The target is a helitron helicase-like domain-containing protein from the spider Araneus ventricosus, possibly just one domain of it. The site is mostly helical and mixes aromatic side chains with charged and polar ones. The binder is a nanobody.

Target sequence: MQGFLEGDQHWYDTLNETIQTRAPFQLRLLFATICGFGKVNNIPELWFRYKDALSEDFVRQYSEDSGPQYALAEIEEFLKYYNSNS

Starting nanobody: EVQLVESGGGQVETGGSLRLSCQASGSTFSDYAVAWFRQRPGKEREFVATISSSGRYTTYGSSVKGRFTISRDNAKSTVYLQMNSLKPEDTAVYYCYAATPFEESWGQGTQVTVSS

The predicted pose of the binder on its target:
Amino acid sequence: MQGFLEGDQHWYDTLNETIQTRAPFQLRLLFATICGFGKVNNIPELWFRYKDALSEDFVRQYSEDSGPQYALAEIEEFLKYYNSNS
Amino acid sequence: EVQLVESGGGQVETGGSLRLSCQASGSTFSDYAVAWFRQRPGKEREFVATISSSGRYTTYGSSVKGRFTISRDNAKSTVYLQMNSLKPEDTAVYYCYAATPFEESWGQGTQVTVSS
Repeated sequence: MQGFLEGDQHWYDTLNETIQTRAPFQLRLLFATICGFGKVNNIPELWFRYKDALSEDFVRQYSEDSGPQYALAEIEEFLKYYNSNS
Repeated sequence: EVQLVESGGGQVETGGSLRLSCQASGSTFSDYAVAWFRQRPGKEREFVATISSSGRYTTYGSSVKGRFTISRDNAKSTVYLQMNSLKPEDTAVYYCYAATPFEESWGQGTQVTVSS
């Protein structure tokens, strides 16, 4: 069971589709879009669910410990774009 | 909307090097994450490398890691792909891709041919 809130289901559906068709950096861009523009009820749960997919390339390139940190830093970089344009 | 033009493609021998360029115009380039994708004959477009808008974060596809280097010069609105130790399997049309949360854009592609 996924443990997500009502109203967030379409974000999970979109993220799952993107994982199948896109590179990890595109998934991070989508995640940033969802967090910055979407009405997400439980962002920590969304991050936890997709952390491995969001971080896959950074983990391979750096390490299990630091990979997710790089992924979050890039997501924050995308989110600053939203703030600059809103 | 950003417009992207790739250049630097051509024919090179196995083991050789090429440097691709992607020149951007029409928008504030420093706001975009940029990636290179390639499409080998008869295959789907595949991820090659990406670089964050600041240039601080880069990642690579497993087949090119250690051989290719992505970099950017935001003052010149340009992203580069340095391709070393080229193999026949690297023969493809290489596409520049730029994205923000609101838009994405593709270049027209540049042909790279690696001969045996």

Every structure and every verdict on binding here is computed, not measured. Numbering runs sequentially along each chain, with no antibody scheme. Changes are always in the nanobody, and the partners they touch belong to the target. Each variant is built on and compared with the reference, the best design so far, and its changes are dropped unless it becomes the new reference.

What's the likely effect of S54->D/T100->D? In CDR2, S54 hydrogen-bonds to target E77, while T100 in CDR3 rests on target Y81.

Likely a large loss in binding, with no reliable pose. Aspartate at 54 would put a negative charge beside E77, a plausible source of repulsion, though the other change may also hurt.

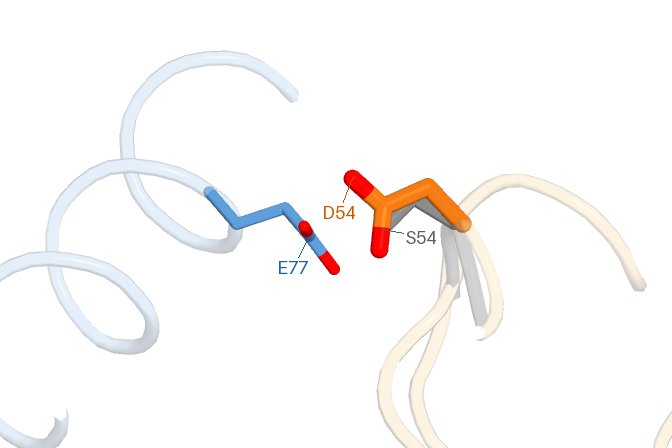
S54->D near target E77, overlaid on the reference pose, with the old side chain gray, the new one orange and target residues blue. Dashes in these pictures mark polar contacts in a single prediction; only those that persist from model to model count as bonds in the text.

How does T59->I/F102->L bind compared with the reference? CDR2's T59 hydrogen-bonds to target D57 and lies against D57 and F58; CDR3's F102 contacts Y81 and Y82.

It is predicted to bind more weakly, and its placement is uncertain. Isoleucine lacks the hydroxyl for that hydrogen bond and leucine lacks an aromatic ring, so either could be responsible.

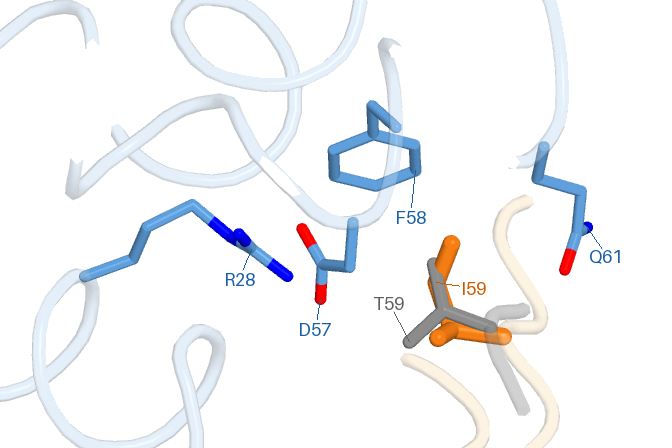
T59->I with target R28, D57, F58 and Q61.

Would swapping in T50->W/T100->L improve our hit? T50 in CDR2 touches target F25, and T100 touches Y81.

No, a major setback is predicted, with no dependable model of the complex. Tryptophan may be too large for the space beside F25, although its effect is not separated from the leucine's.

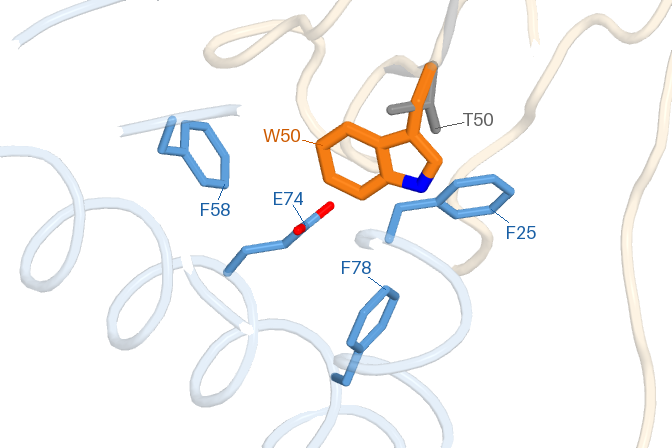
T50->W among target F25, F58, E74 and F78, overlaid on the reference pose.

Does S53->K/A99->S show enhanced affinity? S53 in CDR2 hydrogen-bonds to target E77 through backbone and side chain, and A99 in CDR3 grazes L29.

No, predicted affinity is greatly diminished, and no convincing pose emerges. Lysine might seem a good partner for glutamate, but its length may not suit a turn lying so close to the target. The serine could contribute too.

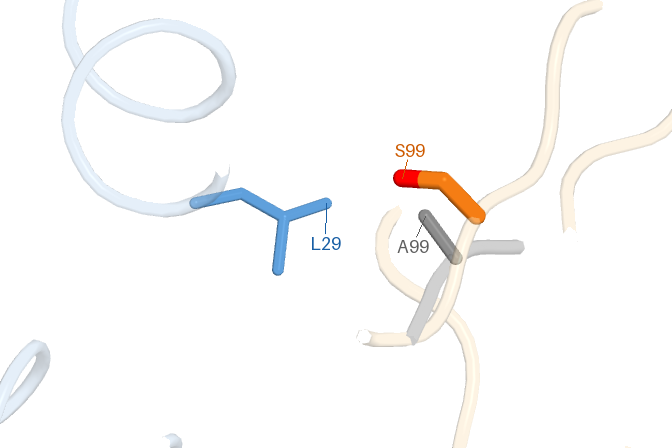
A99->S beside target L29.

If F102->Y/E104->D were built, would it beat the reference at binding? In CDR3, F102 sits against target Y81 and Y82, and E104 forms a salt bridge with R22.

Probably not; it is expected to fall far short, and the docking is unresolved. Both changes are conservative, yet a shorter acid may miss R22, and an added hydroxyl may fit poorly against the target's rings.

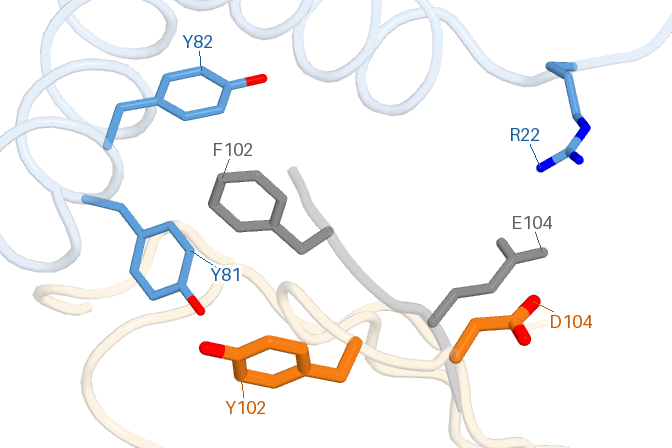
F102->Y/E104->D with target R22, Y81 and Y82, overlaid on the reference pose.

If we swap in T50->V/S52->R/Y57->I, does the binder hold on any differently? Within CDR2, T50 touches target F25, S52 hydrogen-bonds to E77, and Y57 spreads across F58, Y70, A73, E74 and E77.

Yes, it is predicted to lose much of its hold, leaving no trustworthy pose. Isoleucine probably cannot cover the tyrosine's surface, and arginine may crowd E77, but the individual costs are unknown.

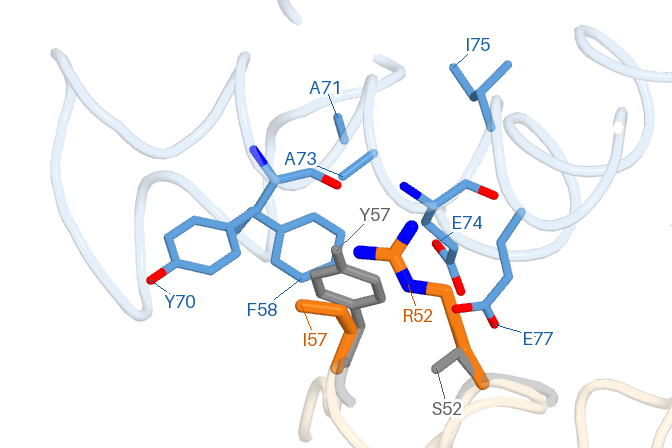
Y57->I/S52->R near target F58, Y70, A73, E74 and E77, overlaid on the reference pose.

What's the likely effect of D31->I/A33->V? In CDR1, D31 leans on target Y81 and A33 on F78.

Likely a gain in binding, and this variant becomes the reference. V33 reaches F25 as well as F78, while I31 only brushes Y81. Elsewhere, S52 gains target E74 and P101 gains T33, though nanobody residues 100 to 102 lose Y81. Valine plausibly fills the space between the phenylalanines better, but neither change is tested alone.

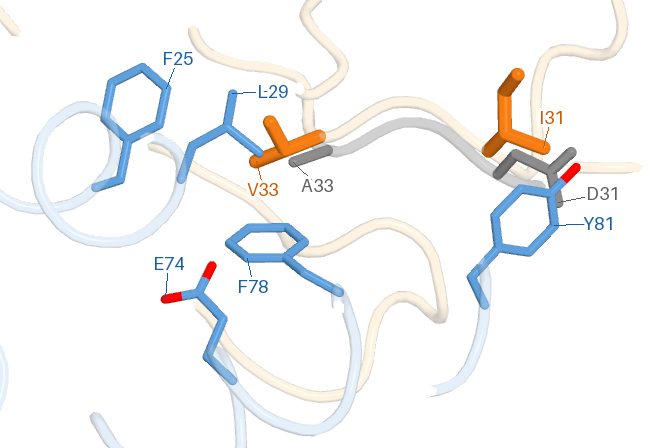
A33->V/D31->I with target F25, L29, E74, F78 and Y81.

How does V34->M/R56->S/T58->I bind compared with the reference? CDR1's V34 has no lasting target contact; in CDR2, R56 now only skims target E77, and the backbone of T58 hydrogen-bonds to Q61.

It is predicted to bind more tightly, so all three changes carry forward. Contacts at the changed positions stay the same and do not explain the gain. Farther off, T100 picks up target Y82 and P101 picks up F37, while S52 loses E74, which suggests a subtle resettling.

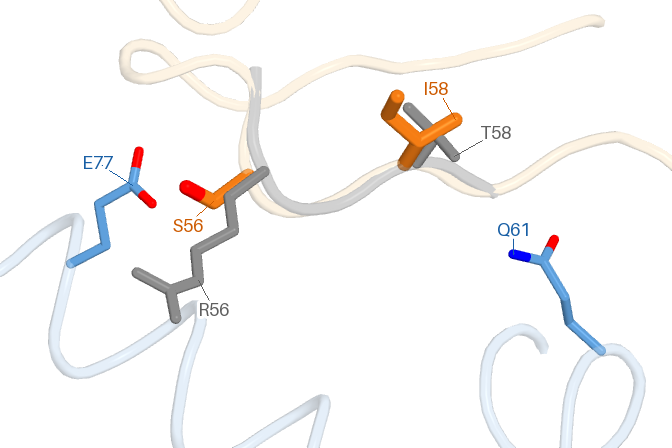
T58->I/R56->S with target Q61 and E77.

Would swapping in S53->Y/S54->N/T100->Y improve our hit? Both serines now hydrogen-bond to target E77 and touch Y81, and T100 rests on Y82.

No, a setback is predicted. The pose shifts, and positions 52 to 54 lose their hydrogen bonds to E77. Y53 keeps Y81, N54 hardly reaches it, and Y100 has no stable partner. New contacts, including a hydrogen bond from Y57 to target E74, apparently do not compensate.

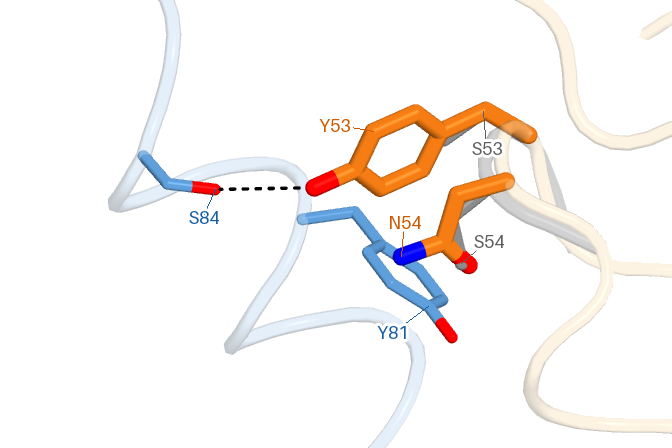
S53->Y/S54->N near target Y81 and S84, with the old binder overlaid on the new pose.

Does V33->F/A35->L/Y57->Q show enhanced affinity? V33 contacts target F25 and F78, its CDR1 neighbor A35 contacts F25, and Y57 covers Y70, A73, E74 and E77.

No, computed affinity falls sharply, and the binder cannot be placed with confidence. Two larger side chains may overfill the space around F25, while glutamine gives up the ring at 57.

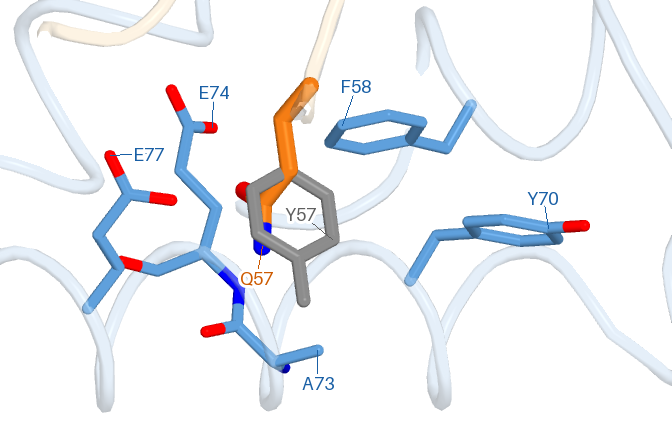
Y57->Q among target F58, Y70, A73, E74 and E77, overlaid on the reference pose.

If T50->I/P101->F were built, would it beat the reference at binding? T50 touches target F25, and CDR3's P101 nestles against L29, T33, F37 and Y82.

Probably not; it is expected to fall well short, with no credible pose. Isoleucine adds bulk and removes a hydroxyl beside F25, which may matter, but this pair alone cannot show which change is costly.

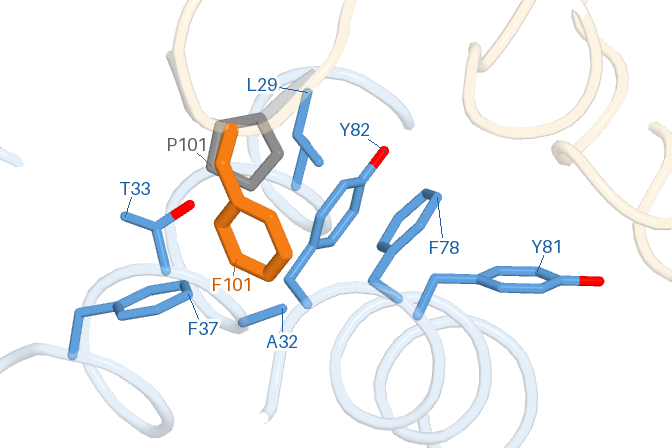
P101->F among target L29, T33, F37, F78 and Y82, overlaid on the reference pose.

If we swap in Y57->I/I58->P/P101->S, does the binder hold on any differently? Y57 covers target Y70, A73, E74 and E77, the I58 backbone bonds to Q61, and P101 meets L29, T33, F37 and Y82.

Yes, its modelled hold is far weaker. I57 reaches only Y62 and Y70. P58, which has no backbone NH, loses the bond to Q61, and S52 and S53 lose theirs to E77. S101 hydrogen-bonds to T33 and Y82 but gives up L29 and F37, probably a poor trade in a largely nonpolar pocket.

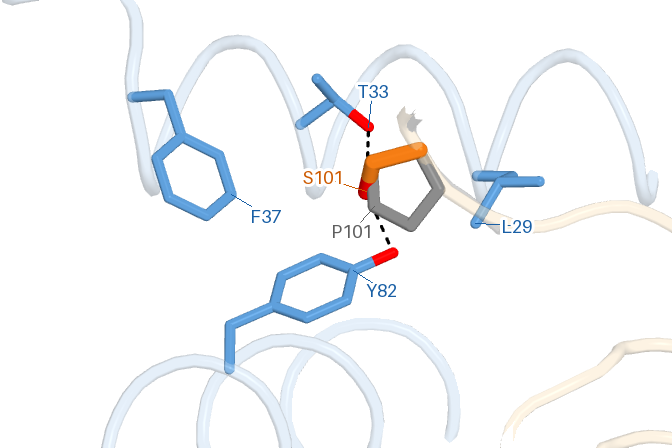
P101->S with target L29, T33, F37 and Y82.

What's the likely effect of S53->A/P101->F? S53 bonds to target E77 through its backbone and touches Y81, while P101 contacts L29, T33, F37 and Y82.

Likely a gain in binding, making this the new reference. A53 keeps the serine's contacts, so its hydroxyl seems dispensable. F101 retains the proline's partners and adds A32 and F78, probably filling the pocket more completely. F102 also gains target T33, while T100 loses Y82. In hindsight, T50->I looks the likelier problem in the earlier pairing with P101->F.

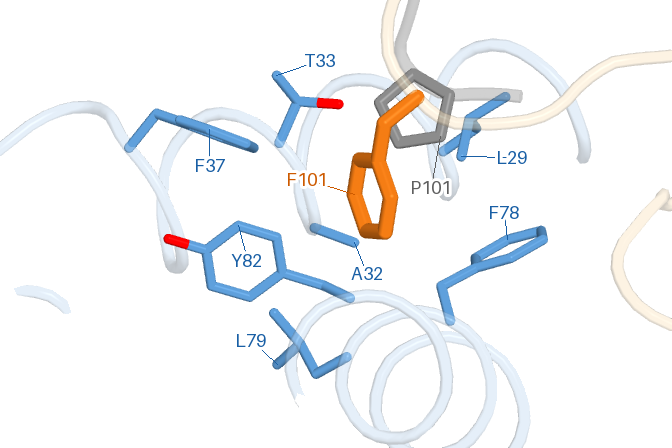
P101->F with target L29, A32, T33, F37, F78, L79 and Y82.

How does A35->R/F101->I/E104->R bind compared with the reference? A35 touches target F25, F101 sits among L29, A32, T33, F37, F78 and Y82, and E104 pairs with R22.

It is predicted to bind far more weakly, without a settled pose. Each change has a plausible cost: a bulky charge against F25, less pocket filling, and a positive charge facing R22.

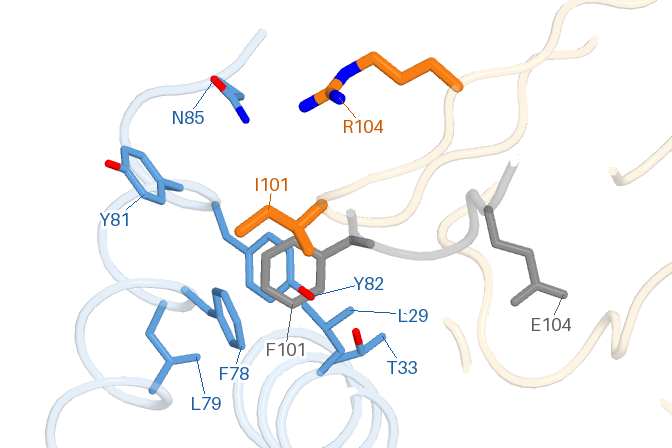
F101->I/E104->R with target L29, T33, F78, Y81 and Y82.

Would swapping in I58->Y/Y97->I/F101->I improve our hit? The I58 backbone bonds to target Q61, CDR3's Y97 touches F25 and hydrogen-bonds to Q26, and F101 fills the pocket between L29 and Y82.

No, a severe setback is predicted. Y58 preserves the backbone bond, but I97 has no consistent target contact and I101 keeps only F37 and Y82. Losing the two rings probably outweighs the new contacts, such as a hydrogen bond from E104 to target Q26.

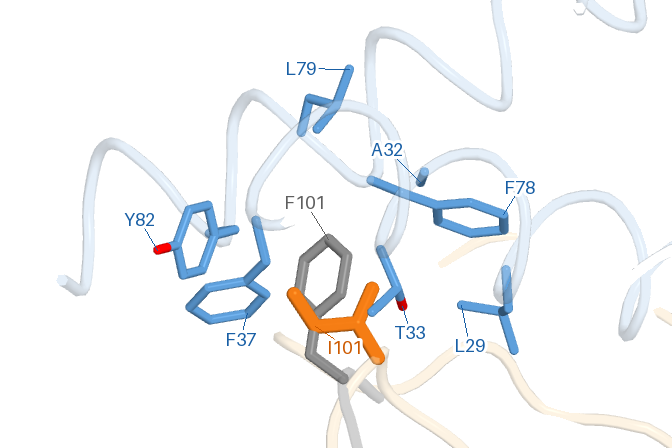
F101->I with target L29, A32, T33, F37, F78 and Y82.

Does S54->I/F101->A/E104->L show enhanced affinity? S54 hydrogen-bonds to target E77, F101 occupies the pocket beside F78, and E104 forms the salt bridge with R22.

No, predicted affinity is much lower, and the complex is poorly defined. The variant removes a hydroxyl, a ring and a charge that each had partners, so the loss may be shared.

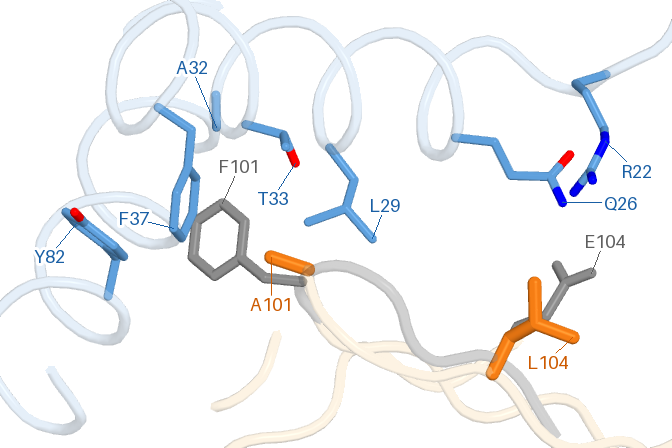
F101->A/E104->L with target R22, Q26, L29, T33, F37 and Y82, overlaid on the reference pose.

If S54->D/F101->I were built, would it beat the reference at binding? S54 bonds to target E77 through backbone and side chain, and F101 contacts L29, A32, T33, F37, F78 and Y82.

Probably not; it is expected to trail far behind, and its pose is unreliable. Both changes have appeared in earlier losses, consistent with repulsion at E77 and an underfilled pocket, though neither is isolated.

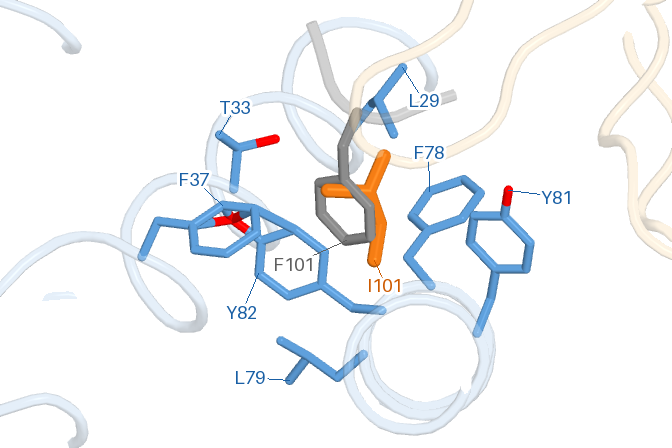
F101->I with target L29, T33, F37, F78, Y81 and Y82.

If we swap in A53->P/Y97->R, does the binder hold on any differently? A53 bonds to target E77 through its backbone and touches Y81; Y97 lies on F25 and bonds to Q26.

Yes, it is predicted to lose its hold badly, with no clear pose. Proline cannot donate a backbone hydrogen bond, and arginine is probably a poor substitute for a ring against F25.

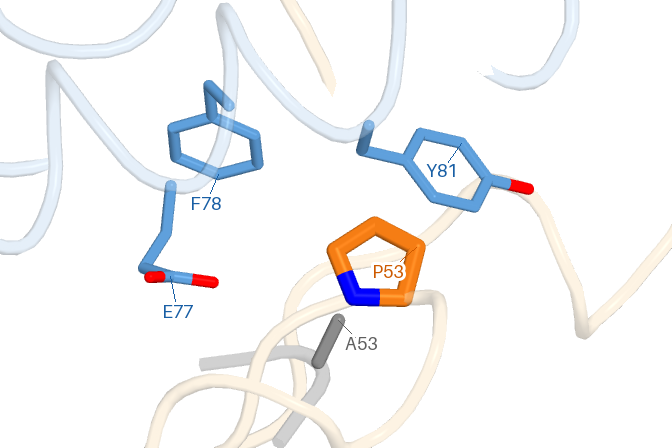
A53->P with target E77, F78 and Y81.

The best design overall carries D31->I/A33->V/V34->M/S53->A/R56->S/T58->I/P101->F. It is predicted to bind far better than the start, with a confidently modelled interface.

Final nanobody: EVQLVESGGGQVETGGSLRLSCQASGSTFSIYVMAWFRQRPGKEREFVATISASGSYITYGSSVKGRFTISRDNAKSTVYLQMNSLKPEDTAVYYCYAATFFEESWGQGTQVTVSS

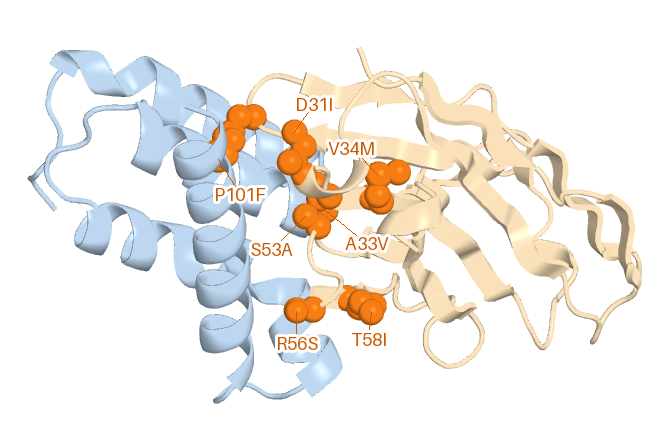
The whole final complex, with the target pale blue, the binder pale orange and side chains that differ from the start as orange spheres.

Because changes always come in groups, what this target wants is partly inferred. The predictions favor phenylalanine at nanobody position 101, in the pocket lined by target L29, A32, T33, F37, F78 and Y82, with F102 alongside. Around target F25 they favor compact side chains at V33, A35 and T50, together with the nanobody's aromatic F37, F47 and Y97.

At target E77, they favor a turn of small residues, S52, A53 and S54, with its hydrogen bonds intact and the ring of Y57 spread over the neighboring surface. They also favor keeping T59's hydroxyl for target D57, the backbone bond from 58 to Q61, and glutamate at 104 for R22. The predictions argue against bulk at 35, 50 or 52 to 54, an acid at 54, proline at 53 or 58, and giving up the rings at 57, 97 or 101.